# Design review: a minibinder against a bacterial LptE family protein

The site on this bacterial LptE family protein posed a mixed chemical problem. A helix presented valine and leucine among charged side chains, and the flanking loops offered both hydrophobic surface and exposed backbone. A binder had to cover the nonpolar patches without leaving buried polar groups unpartnered.

Target sequence: MASRIYQRRTWGRGRGPGARARARLGVALVLIVSFSGCGYTVRNSLPSHLKTLAIPVFANNTVEFGLSDDVTRALVDAFLNNRQLKIVQERDANAVLRGAVVAYKNQVFGYTSQERATQYEIVLTVQATFRDMVKNRDLWREDALTVRTTYNVVSVAGQPAQTELDGRKDVIQKLADQIVSRTVQGW

Starting minibinder, 65 residues: DDFYVEYELYQLDDDDYIVFVYLYKYDDDGDLEYQGMKYDFYNKDDDDNTVYLYLYGYDVEVEID

A model of the two together, with the target as the first chain:
Amino acid sequence: MASRIYQRRTWGRGRGPGARARARLGVALVLIVSFSGCGYTVRNSLPSHLKTLAIPVFANNTVEFGLSDDVTRALVDAFLNNRQLKIVQERDANAVLRGAVVAYKNQVFGYTSQERATQYEIVLTVQATFRDMVKNRDLWREDALTVRTTYNVVSVAGQPAQTELDGRKDVIQKLADQIVSRTVQGW
Amino acid sequence: DDFYVEYELYQLDDDDYIVFVYLYKYDDDGDLEYQGMKYDFYNKDDDDNTVYLYLYGYDVEVEID
Repeated sequence: MASRIYQRRTWGRGRGPGARARARLGVALVLIVSFSGCGYTVRNSLPSHLKTLAIPVFANNTVEFGLSDDVTRALVDAFLNNRQLKIVQERDANAVLRGAVVAYKNQVFGYTSQERATQYEIVLTVQATFRDMVKNRDLWREDALTVRTTYNVVSVAGQPAQTELDGRKDVIQKLADQIVSRTVQGW
Repeated sequence: DDFYVEYELYQLDDDDYIVFVYLYKYDDDGDLEYQGMKYDFYNKDDDDNTVYLYLYGYDVEVEID
């Protein structure tokens, strides 16, 4: 099969879309003001020599089609929006985030009094390693990083019923946010 | 057989982009079925405006305008 497929779409993404305008940083800063008497620090815990990051596509050790690609895209987007590390090719990277999707489970979580399912829970498990390529050491490693979300398959309080696809998107986003937080904020 | 490829550019700098490449395959009913995603880097000022990827057993060429 020697087919070559060409498709073109141009869509630019500047630094302007949304992330800073959400003043959520401002609200967080207001909440942080009270910490001065407690010995807390405002932190950006990345070593100063780590400026660039590569995120090779995660392996898919599950039967869920496309899951590792979706996880990888969410990770790339989350680190791009965080802006503390520049996404580069692995050969140019100060740090590498490498991993695999290990498990995905969608299971009933809530019932009515008549034992009809109303909620499902998605449990997503990945293996991930964040490696300092300059000093050749793992800064953190998780063999079974697990995130969970629930979604309602019935309408609740005026909110429409959701599907597994909604839950899958949500749990993947939670995973990406947790990995970014672990990486740039330390613990 | 018949494959459909889409790409998306994310601008990193004035001339530097990430290219996200998505591969779809037509099923027996003629509907598109998502196959996978790879990404690579693209510089607008390079003489070569084509990104080459190996995706799901295929060599894929993506020409950026």

All structures described here, and every gain, loss or tie in binding, were computed rather than measured. Each round made substitutions in the baseline, the best design up to that point.

## The central aromatics and the edge near target L80

Round 1 made F20→Q on the binder's second strand, where the phenylalanine lay against target R73 and V76. The prediction was that, should this substitution be made, recognition of the target would deteriorate sharply. No reliable pose emerged, and the variant was dropped. A polar amide was probably a poor replacement for a ring covering valine and the aliphatic stem of arginine.

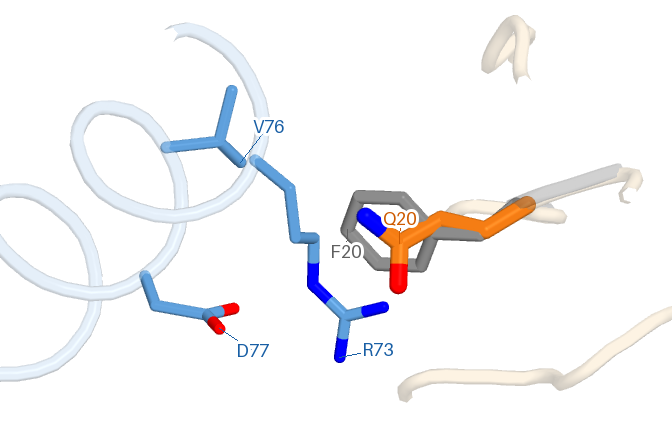
F20→Q is overlaid on the earlier pose, with the old side chain gray, the new one orange, and target R73, V76 and D77 blue. These views use one predicted model apiece and draw its polar contacts as dashes; the description keeps to bonds found in a majority of the models.

Round 2 made F20→V/F41→L, changing the same ring and another on the third strand that rested on target I87, V88 and Q89. Placed in the baseline, the pair shifted predicted binding very unfavorably and was discarded. The binder could not be placed with confidence. Both positions stayed hydrophobic, so lost size or shape may have been responsible, though neither substitution could be blamed alone.

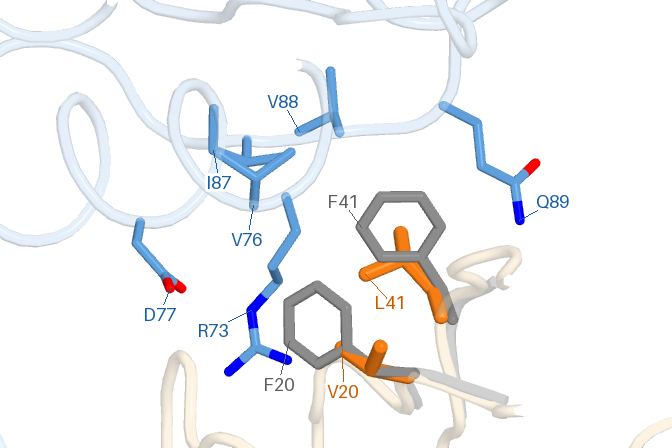
F20→V/F41→L is overlaid on the earlier pose, beside target R73, V76, D77, I87, V88 and Q89.

Round 3 made L12→I at a binder loop residue that grazed target L80 and I87. After it, the binder showed parity in predicted affinity with the baseline, which was retained. The pose moved, but isoleucine only brushed the same residues, suggesting that different branching added little.

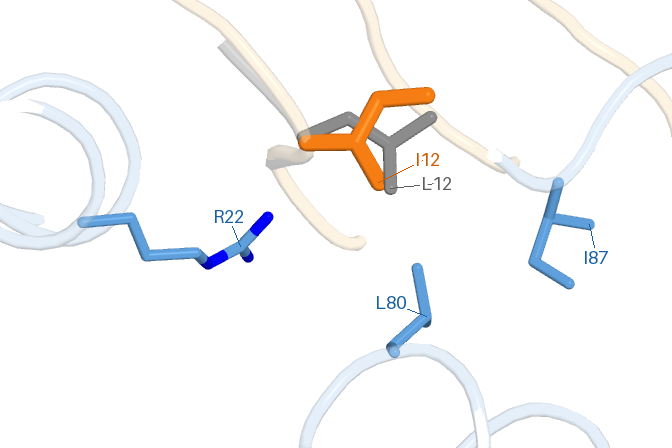
L12→I is shown near target R22, L80 and I87, with the old binder overlaid on the new pose.

Round 4 made F20→S, again replacing the ring over target R73 and V76. Against the target, this variant was predicted to perform far worse than the baseline, and it was set aside. It gave no dependable pose. As with glutamine, the likely cost was the loss of a broad nonpolar face against the helix.

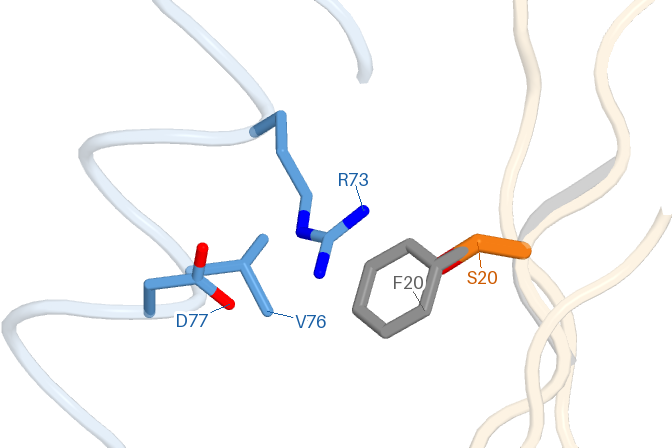
F20→S is overlaid on the earlier pose, beside target R73, V76 and D77.

Round 5 made Y10→R on the binder's first strand, where tyrosine leaned on target L80. The substitution improved predicted binding and entered the baseline. Arginine kept the L80 contact while adding a salt bridge to target D77 and a hydrogen bond to target N81. As the pose adjusted, binder L12 settled onto target L80 and binder Y34 onto target F65. The gain plausibly came from polar contact with the helix, the new seating, or both.

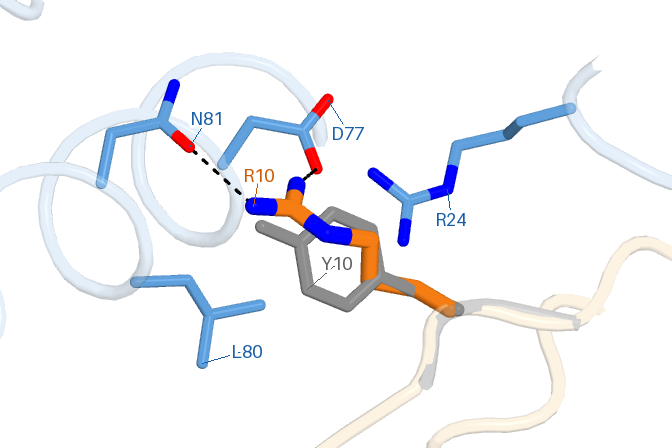
Y10→R is shown with target R24, D77, L80 and N81, with the old binder overlaid on the new pose.

## The third strand

Round 6 made F41→V, replacing the binder ring that spanned target I87, V88 and Q89. Once it was introduced, the design became a weaker binder in the prediction, so phenylalanine stayed. Valine reached only V88 and was probably too short to cover the loop. New packing of binder I18 on target L80 and binder Y39 on target I55 did not appear to compensate.

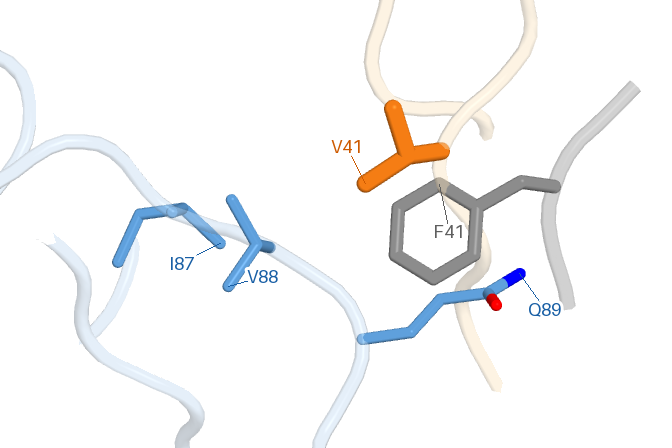
F41→V is shown against target I87, V88 and Q89.

Round 7 made G36→K at a binder glycine in marginal contact with target D69. With this substitution, recognition was expected to continue essentially unaltered, and the baseline stood. Lysine also only skimmed D69, forming no salt bridge. Binder Q35 gained contact with target G66, while binder Y34 lost its packing on target G66 and D69 and its hydrogen bond to D69. Those changes apparently balanced out or mattered little.

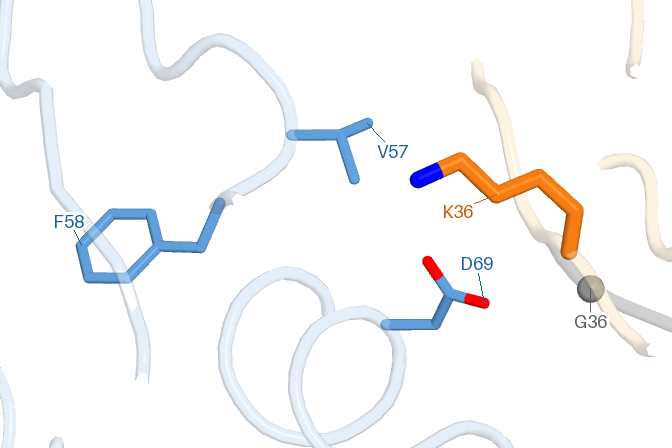
G36→K is shown near target V57, F58 and D69.

## The binder's N-terminal loop and first strand

Round 8 made F3→Q, where the binder's phenylalanine touched target G14. Placed in the baseline, it left predicted binding about where it was and was not kept. Glutamine found no lasting partner, and the binder took a different pose. The G14 contact therefore seemed dispensable.

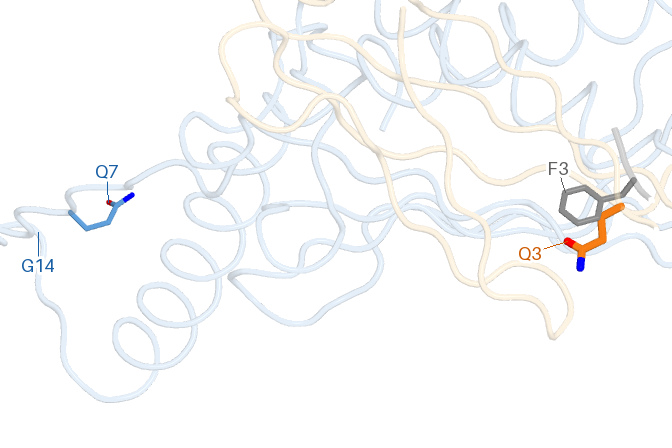
F3→Q is shown with target Q7 and G14.

Round 9 made F3→Y/G36→E, at the binder positions that met target G14 and grazed target D69, respectively. Afterward, modelled affinity was level with the baseline, which remained in place. Tyrosine lay against target S3 and R4 and hydrogen-bonded to their backbone, while glutamate hardly engaged D69. The added contacts brought no evident benefit, although opposing effects within the pair could not be excluded.

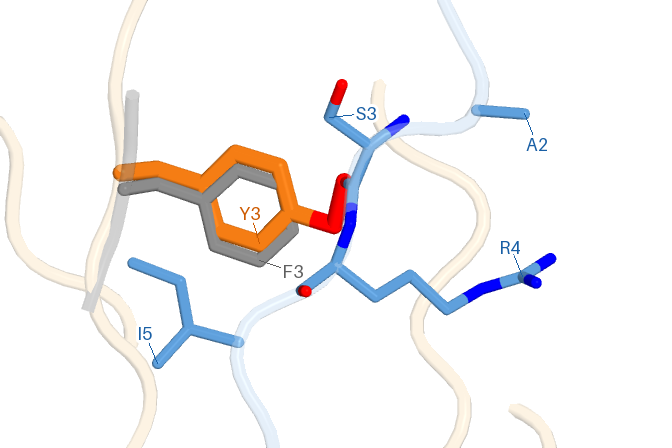
F3→Y is shown with target A2, S3, R4 and I5, with the old binder overlaid on the new pose.

Round 10 made E8→D/D65→Q. Binder E8 had touched target R22 and formed a salt bridge with target R73, whereas binder D65 had no stable contact. Against the target, the variant performed better than the baseline in the prediction, and both substitutions were carried forward. In a shifted pose, D8 kept the salt bridge without the R22 contact, and Q65 remained unengaged. The contacts did not explain the gain. A shorter, less flexible acid or the removal of a negative charge might have helped, but neither was tested alone.

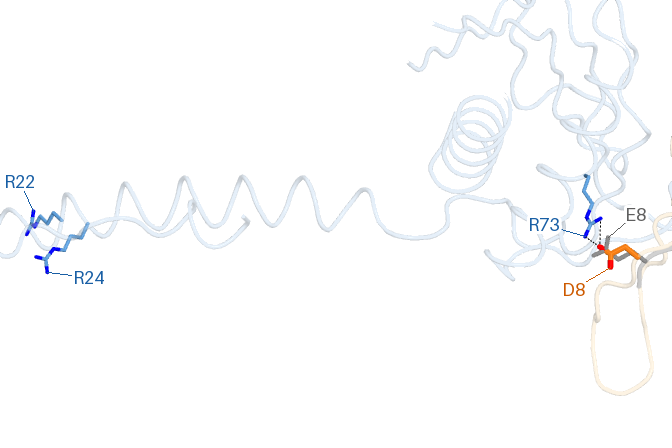
E8→D is shown with target R22, R24 and R73.

## Along the target helix and the loop beyond it

Round 11 made M37→N on the binder's third strand. Methionine had packed against target D69 and T72, with a backbone hydrogen bond to D69. The substitution greatly weakened predicted binding and was rejected. Asparagine preserved the D69 contacts and added a hydrogen bond to target D70, but no longer reached T72. Binder Y39 moved onto T72, and binder Y34 left target G66 and traded its hydrogen bond from D69 to D70. The new polar contacts probably could not replace methionine's long nonpolar side chain.

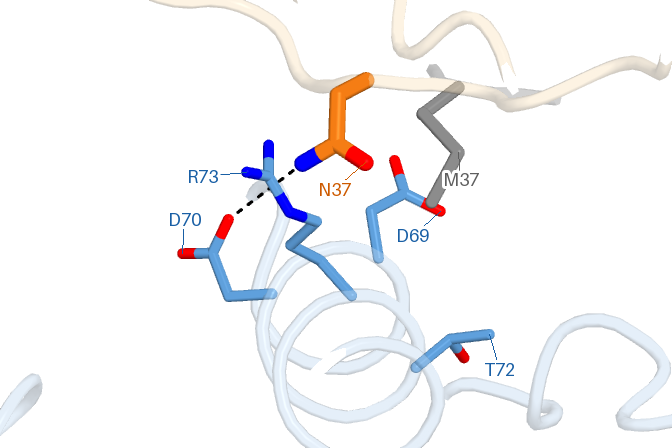
M37→N is shown with target D69, D70, T72 and R73.

Round 12 made R10→T, replacing the binder arginine that engaged target D77, L80 and N81. Once it was introduced, the binder was predicted to be neither tighter nor weaker, and arginine was retained. Threonine instead hydrogen-bonded to target R73 in an adjusted pose. This suggested that the D77 salt bridge was not essential, and that another polar contact with the helix could serve.

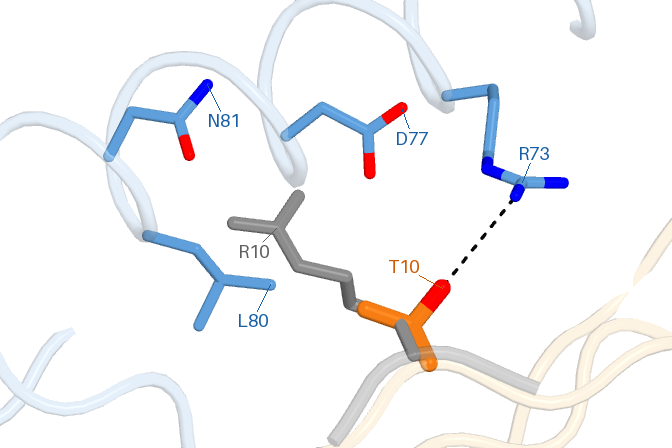
R10→T is shown with target R73, D77, L80 and N81.

Round 13 made F41→Y, adding a hydroxyl to the binder ring over target I87, V88 and Q89. Should it be made, the prediction ran, recognition would deteriorate severely, so the baseline was kept. Tyrosine touched I87 and hydrogen-bonded to its backbone, but lost V88 and Q89. Satisfying the hydroxyl may have drawn the ring away from its seat, leaving the loop only partly covered, as valine had.

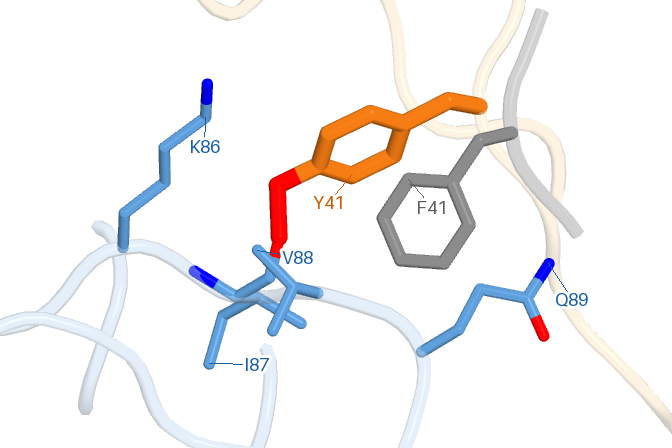
F41→Y is shown with target K86, I87, V88 and Q89.

Round 14 made R10→H/Y22→R. Binder R10 had contacted target D77, L80 and N81, and binder Y22 had hydrogen-bonded to target R73. In the baseline, the pair shifted computed binding unfavorably and was not adopted. Histidine packed against D77 and L80, with a hydrogen bond to D77 replacing the salt bridge, while the binder's new R22 paired with target D70. Since position 10 had tolerated threonine, losing the tyrosine's bond to R73 was a plausible cause, but the effects were not separated.

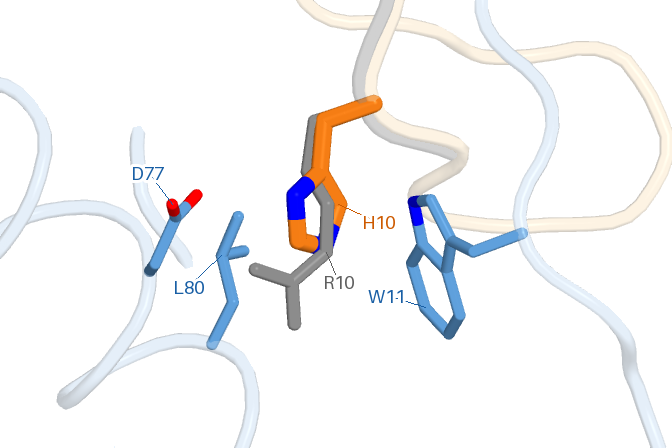
R10→H is shown with target W11, D77 and L80, with the old binder overlaid on the new pose.

## The margins of the binder's sheet

Round 15 made L12→Q in the loop between the binder's first and second strands, where leucine rested on target L80. After it, the binder showed a gain in predicted affinity and became the baseline. Glutamine packed against target L80, K86 and I87. Its backbone hydrogen-bonded to target R83, and its side chain to the backbone of I87. Binder D16 also gained a salt bridge to K86 and binder I18 reached L80, while binder Y34 lost target G66. Glutamine probably suited this edge because its amide could pair with exposed backbone, which the side chains of leucine and isoleucine could not.

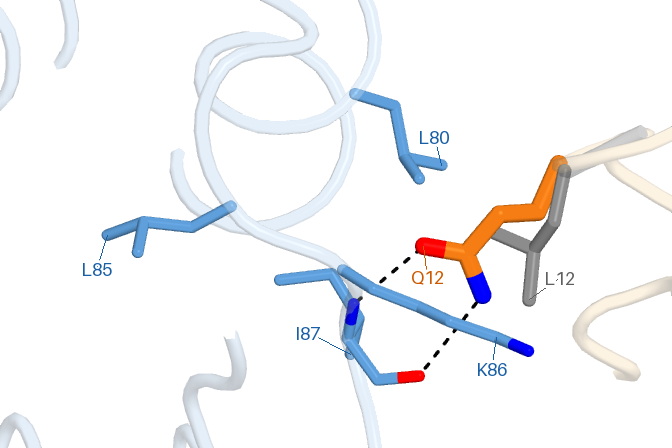
L12→Q is shown with target L80, L85, K86 and I87, with the old binder overlaid on the new pose.

Round 16 made E33→V at a position on the binder's third strand with no persistent target contact. The variant's predicted performance was on par with the baseline, and it was not carried forward. Valine likewise found no partner, so the position probably lay outside the working interface.

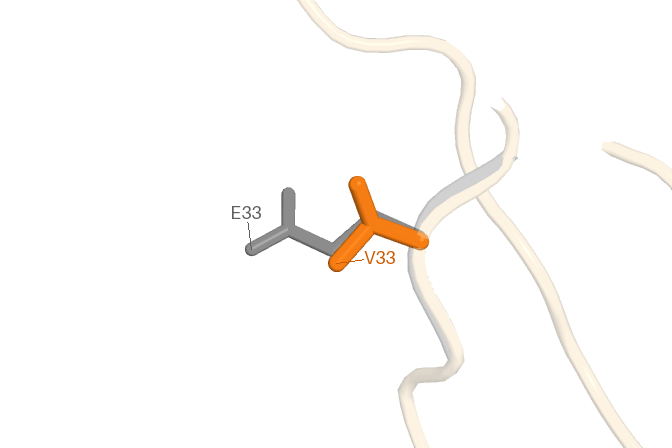
E33→V is shown with the old binder overlaid on the new pose and no target residue near enough to draw.

## The whole interface

The best design carried E8→D/Y10→R/L12→Q/D65→Q. It was predicted to bind far better than the starting design, with a confidently modelled interface.

Final sequence: DDFYVEYDLRQQDDDDYIVFVYLYKYDDDGDLEYQGMKYDFYNKDDDDNTVYLYLYGYDVEVEIQ

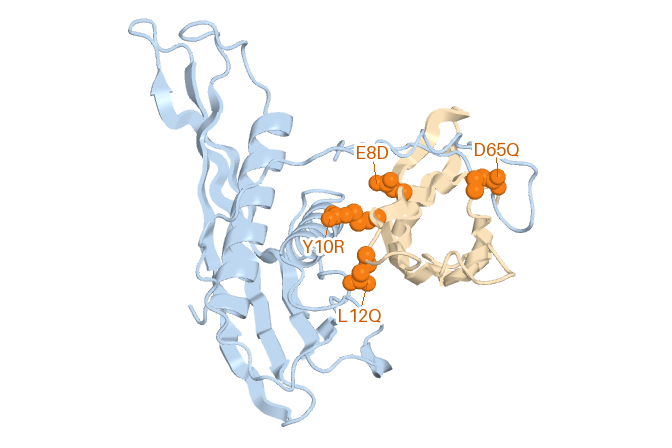
The final complex is shown with the target pale blue, the binder pale orange, and the side chains that differ from the start as orange spheres.

The predictions favored a nonpolar core on the binder: phenylalanine at 20 over target R73 and V76, methionine at 37 against target D69 and T72, and phenylalanine at 41 across target I87 to Q89. Binder Y39, which met target V76 and the I55 backbone, was never varied, and binder Y22 was never varied alone.

Around that core, they favored polar side chains with partners in reach. These were glutamine at binder position 12 for the target I87 backbone, arginine or threonine at 10 for the helix, and aspartate at 8 facing target R73, although the last was tested only alongside D65→Q. Binder positions 3, 33 and 36 appeared tolerant of the substitutions tried. The predictions argued most strongly against smaller or more polar side chains at 20, 37 and 41, even where these offered a new hydrogen bond.